# Mutating a nanobody against a CopG-family ribbon-helix-helix protein

The target, a bacterial ribbon-helix-helix protein of the CopG family: MNTVSVRLSAEELKKIRALSKQEGKGKSTVVRELIREGFIYKSLQAYREGRRSIGTLAQDLGISISATIDLLANFGIEAPVTYDDYLESVETLQRLK

The starting nanobody (VHH): QVQLQESGGGLVQAGGSLRLSCAASGRISFIFGSGWYRQAPGKERELVATINSLGGTRYADSVRGRFTIARDNAKNTVYLQMNSLNPEDTAVYYCNAFIREEDSDLLYKYWGQGTQVTVSS

Here is the predicted structure of the unmutated complex.
Amino acid sequence: MNTVSVRLSAEELKKIRALSKQEGKGKSTVVRELIREGFIYKSLQAYREGRRSIGTLAQDLGISISATIDLLANFGIEAPVTYDDYLESVETLQRLK
Amino acid sequence: QVQLQESGGGLVQAGGSLRLSCAASGRISFIFGSGWYRQAPGKERELVATINSLGGTRYADSVRGRFTIARDNAKNTVYLQMNSLNPEDTAVYYCNAFIREEDSDLLYKYWGQGTQVTVSS
């Protein structure tokens, strides 16, 4: 385990204290959980912006590609659709030269 | 271990209303998204409605304007209010949720056992 120091605003500290009290958890535990949850949201955003593939996102989240597509749909993010199979079926083996 | 429990299904006359509930129990850290799906006999499961942790919702075209999904984070419960029901809404309704368990870095997808909704004409 490594230590990193960060400066927090008064508002951020108020939110951390409120969650700590509400959930009966230490402040450091609350912070670590928020970081883990924030990572998931940033990963979804990276996918939406094209900086991550569906496979990398699934790996980062620890769930299947199918479940990742469902989660993306929950957030209004459509998985890319590839219809190269139509073009491939039209390009028949008769054209090989 | 985390479990999802549906309730609120039953028999209702066409034009009536039902409210389904899906309560999540267990060691839950955060629920990233939940949804309601349905499966009629001989058909594939279809999406009905979803809600994410940011409050964004999504509905199937067939239920838009008639069904409302909502959540109560204090109770870890997701609701589906179904109004203006018709016989084509008859199905087993399942909830799911994407949940991060306490002390885990991993996200898991959970399903409930389902609740029957039957709409008679």

The target site was mostly helical. It offered hydrophobic side chains (I40, Y41, I63, A67, L71, A73, F75), acids (E23, E33, E37, D70) and bases (K25, R36), along with the amide of N74 and the loop residue G76.

All structures and binding outcomes here were predicted by computation, and none was measured in an assay. Numbering is sequential along each chain and follows no antibody scheme. Every mutation was in the binder, and each mutant was compared with the parent sequence, meaning the best design up to that point.

## N52Y and R100F

N52Y in CDR2 and R100F in CDR3 left predicted binding about the same, so the parent sequence stayed. Neither design could be placed reliably on the target, which left no contacts to interpret.

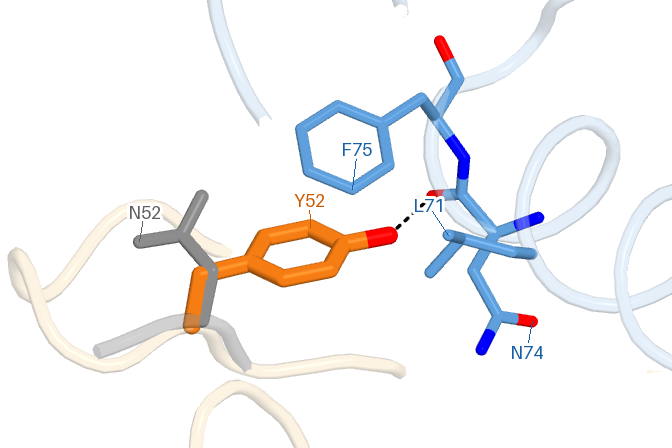
N52Y near target L71, N74 and F75, with the old binder laid onto the new pose (old side chain gray, new one orange, target residues blue). In every panel, a dashed line is a polar contact in that particular model; the discussion ignores those that don't recur across predictions.

## T50V and N52Y

The CDR2 mutant carrying T50V and N52Y was predicted to bind more weakly and was dropped. Its position on the target was also uncertain, so the cause was unclear.

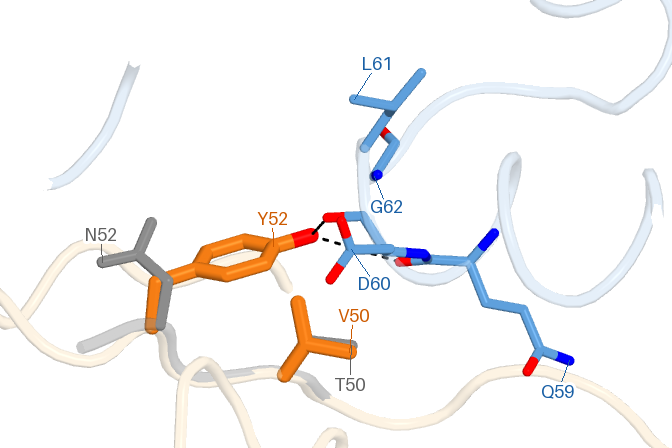
N52Y and T50V with target Q59, D60, L61 and G62, the old binder laid onto the new pose.

## F98V

F98V alone, in CDR3, weakened predicted binding. A small branched side chain replaced an aromatic ring, suggesting that the ring was useful, although no dependable structure showed how.

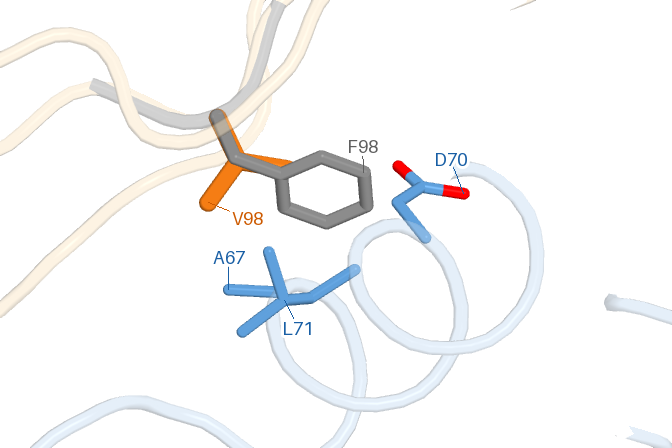
F98V with target A67, D70 and L71, the old binder laid onto the new pose.

## T50G and L54F

With T50G and L54F in CDR2, the nanobody was predicted to bind more weakly. One mutation removed a side chain and the other added a ring, but the binding geometry remained too uncertain to explain the loss.

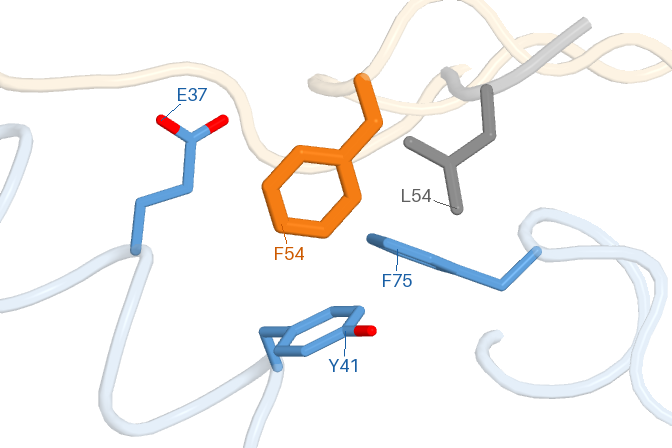
L54F with target E37, Y41 and F75.

## F30S and G33V

The CDR1 mutant F30S with G33V was predicted to bind more tightly and became the parent sequence. A credible pose now emerged, in which binder V33 rested against target N74 and F75, while S30 only grazed target K25, E33 and E37.

Valine supplies a nonpolar surface that glycine lacks and also restricts the backbone, either of which may have helped. Because the mutations came together, neither could be credited alone.

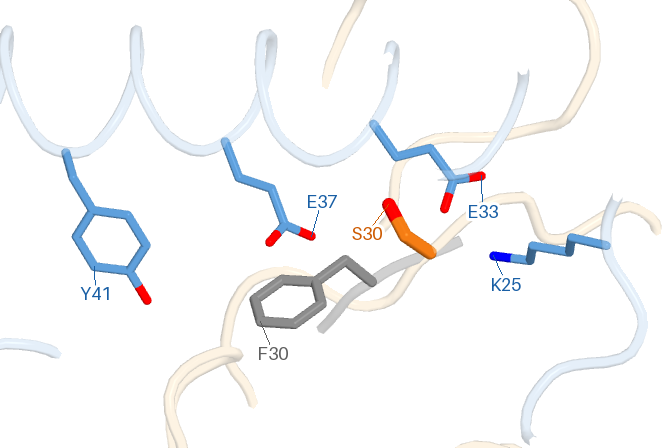
F30S with target K25, E33, E37 and Y41.

## F32Q and K109D

Weaker binding was predicted for F32Q in CDR1 combined with K109D in CDR3. In the parent sequence, F32 lay against target E37, I40, Y41, L44, L71 and F75, and K109 formed a salt bridge with target D70.

The mutant could not be placed reliably. A polar amide probably suited that largely hydrophobic patch poorly, and aspartate may have repelled target D70.

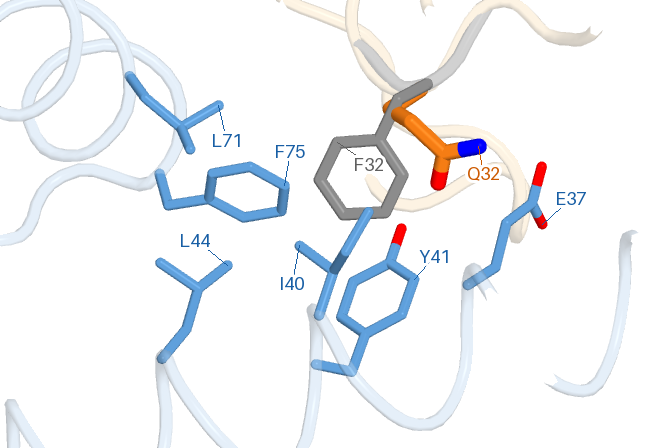
F32Q laid onto the earlier pose, with target E37, I40, Y41, L44, L71 and F75.

## V33D and F98W

V33D with F98W was predicted to bind far more weakly, and its pose was uncertain. Binder V33 had packed against target N74 and F75, and F98 against target A67, D70 and L71. Burying a charge beside a phenyl ring is costly, and tryptophan may have been too bulky, so either mutation could have contributed.

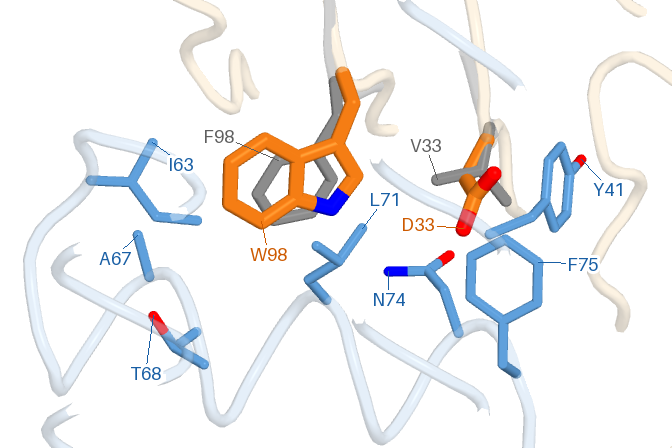
V33D and F98W laid onto the earlier pose, with target residues including A67, L71, N74 and F75.

## R100F

R100F on its own was predicted to bind far more tightly and was carried forward. The arginine had formed a salt bridge with target E33, but it also lay against target R36, another positive charge. Phenylalanine gave up the bridge and packed against target R36 and I40, plausibly relieving repulsion while covering nonpolar surface.

Target R36 also changed partners, losing its salt bridge with binder D105 and gaining hydrogen bonds to binder S29 and the backbone of S104. R100F had brought no gain alongside N52Y, so its benefit may have required the new CDR1, or N52Y may have masked it.

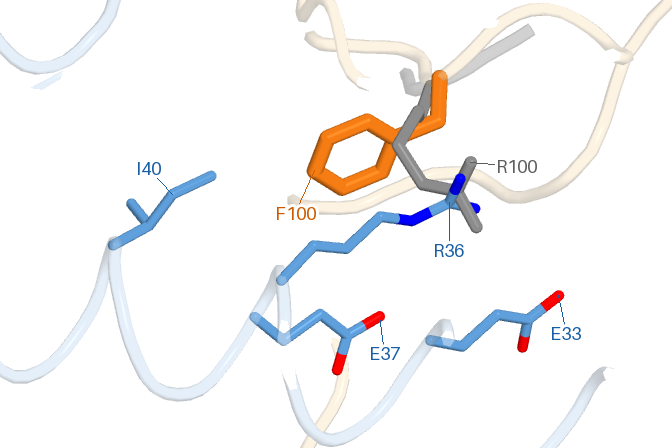
R100F with target E33, R36, E37 and I40.

## V33L and R58Y

Pairing V33L with the CDR2 mutation R58Y made predicted binding far weaker. Binder L33 reached target L71 as well as N74 and F75, whereas Y58 kept target G76 but lost the arginine's contact with F75. Elsewhere, binder N52 gained packing and a hydrogen bond with target Y41, and K109 lost its packing against target A67.

Leucine may have crowded the interface, or the arginine may have been missed. New contacts did not guarantee a better fit.

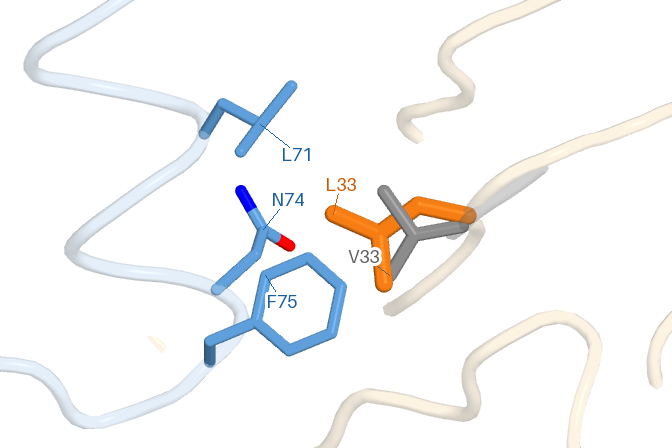
V33L with target L71, N74 and F75.

## S29Q

S29Q in CDR1 made no appreciable difference to predicted binding and was not kept. Both residues hydrogen-bonded to target E33 and, through their backbone, to target K25. Glutamine lost the serine's bond to target R36 but packed against E33, apparently an even trade.

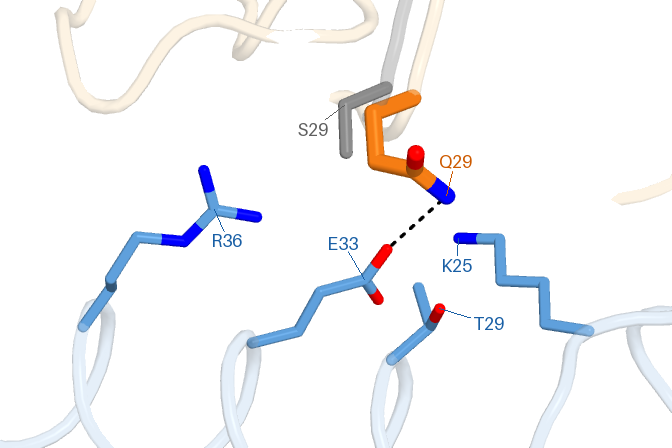
S29Q with target K25, T29, E33 and R36.

## F32L and V33G

The F32L and V33G mutant was predicted to bind more weakly. Leucine kept most of the ring's partners but missed target Y41, and glycine left target F75 and only brushed N74.

Hydrogen bonds to target N74 shifted from binder Y37 and T50 to the backbones of S34 and N52. Target E33 lost its bond to binder S29 and gained packing from S30. The smaller side chains probably filled the hydrophobic patch less well.

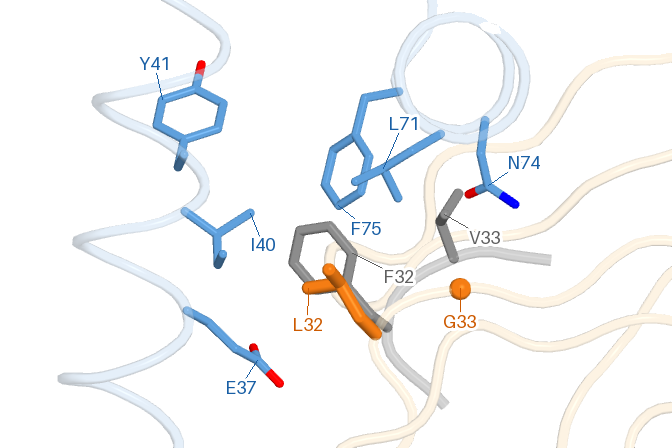
F32L and V33G with target E37, I40, Y41, L71, N74 and F75.

## V33F and N96T

V33F together with N96T in CDR3 gave far weaker predicted binding. Binder F33 added a contact with target L71, as leucine had, while T96 lost the asparagine's hydrogen bond to target N74. Binder R58 gained a bond to the backbone of target A73, and S29 lost one to target E33. Excess bulk at position 33, the missing amide at 96, or both could account for the drop.

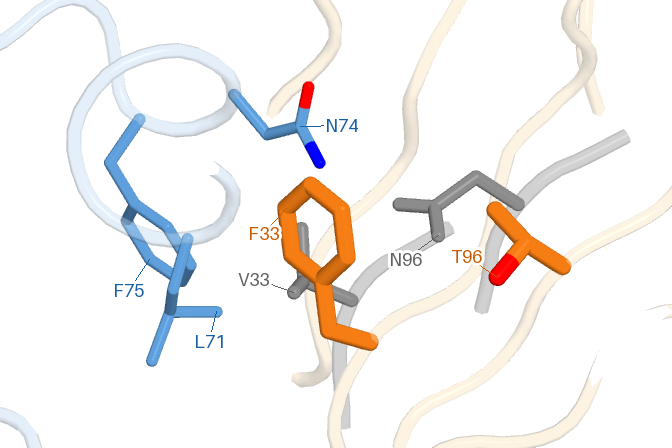
V33F and N96T with target L71, N74 and F75.

## N52K and F100E

With N52K and F100E, the binder was predicted to bind far more weakly and no longer had a reliable pose. Binder N52 had rested on target F75, and F100 on target R36 and I40. Both mutations put charge where there had been packing. Although glutamate can pair with arginine, the nearby target acids E33 and E37 may have repelled it.

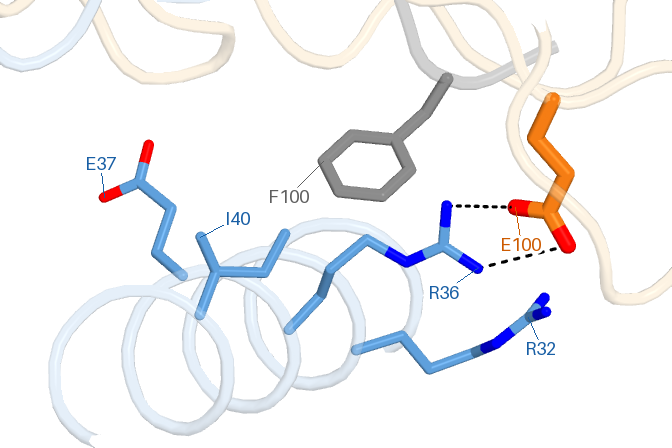
F100E with target R32, R36, E37 and I40.

## L54N and K109A

L54N with K109A was predicted to bind more tightly, and both entered the parent sequence. Binder L54 had packed against target Y41, and K109 against target A67 and D70, with a salt bridge to the latter. N54 and A109 only skimmed Y41 and A67, respectively.

Meanwhile, binder framework residue W111 gained packing and a hydrogen bond with target D70. Removing the lysine may have made room for it, and exposed salt bridges often contribute little, but the two mutations were not tested separately.

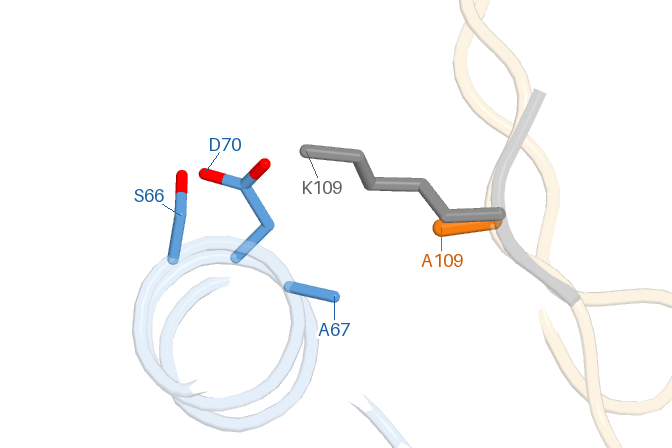
K109A with target S66, A67 and D70.

## S29D and V33P

S29D plus V33P weakened predicted binding greatly and left the pose in doubt. Binder S29 had hydrogen-bonded to target K25 and R36, and V33 had covered target N74 and F75. Proline may have distorted CDR1, while aspartate may have been unwelcome near target E33.

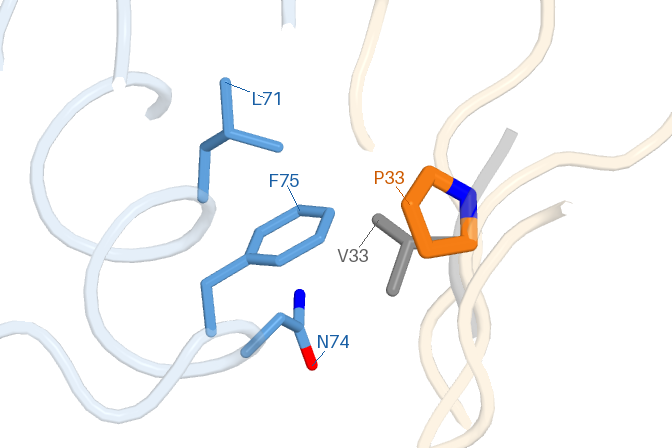
V33P laid onto the earlier pose, with target L71, N74 and F75.

## S29Y and F32L

The mutant with S29Y and F32L was predicted to bind more weakly. Binder Y29 kept the backbone bond to target K25, traded the bond to R36 for one to the backbone of target T29, and packed against T29, E33 and R36. Binder S30 also gained packing on target E33.

L32, however, lost target Y41 and L71. Both mutants containing F32L fared worse, which pointed to a need for the ring without proving it.

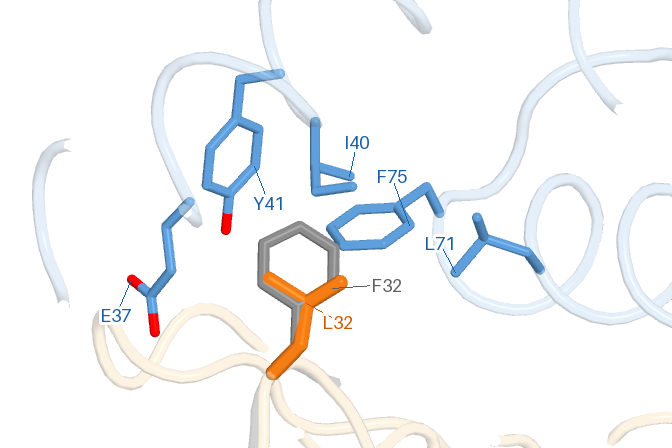
F32L with target E37, I40, Y41, L71 and F75.

## The resulting design

The best design carried F30S, G33V, L54N, R100F and K109A. It was predicted to bind far more tightly than the starting nanobody, with moderate confidence in the modelled interface.

Its sequence: QVQLQESGGGLVQAGGSLRLSCAASGRISSIFVSGWYRQAPGKERELVATINSNGGTRYADSVRGRFTIARDNAKNTVYLQMNSLNPEDTAVYYCNAFIFEEDSDLLYAYWGQGTQVTVSS

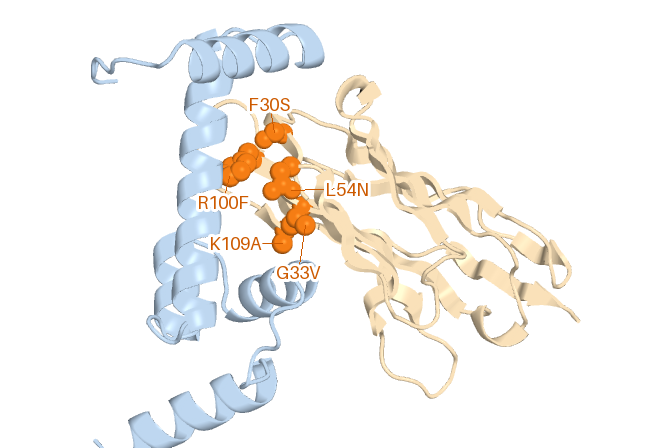
The whole final complex, with the target pale blue, the binder pale orange and side chains that differ from the start as orange spheres.

## What this target wants from a binder

The predictions favored a hydrophobic core: binder F32 on target I40, Y41, L71 and F75, F98 on target A67 and L71, and F100 on target R36 and I40. Only R100F was isolated as a gain. At binder position 33 they favored a compact valine against target N74 and F75.

Around this core, the favored design had polar side chains making hydrogen bonds: binder Y37, T50 and N96 to target N74, S53 to target E37 and Y41, and W111 to target D70. Binder S29 and D105 engaged target R36, while N52 and R58 flanked target F75. Position 29 tolerated glutamine, and position 109 needed no salt bridge.

The predictions argued against charged replacements at binder positions 33, 52 and 100, smaller residues at 32, resizing F98, and glycine, proline or extra bulk at 33. Most of these warnings came from paired mutations, so each remains an inference.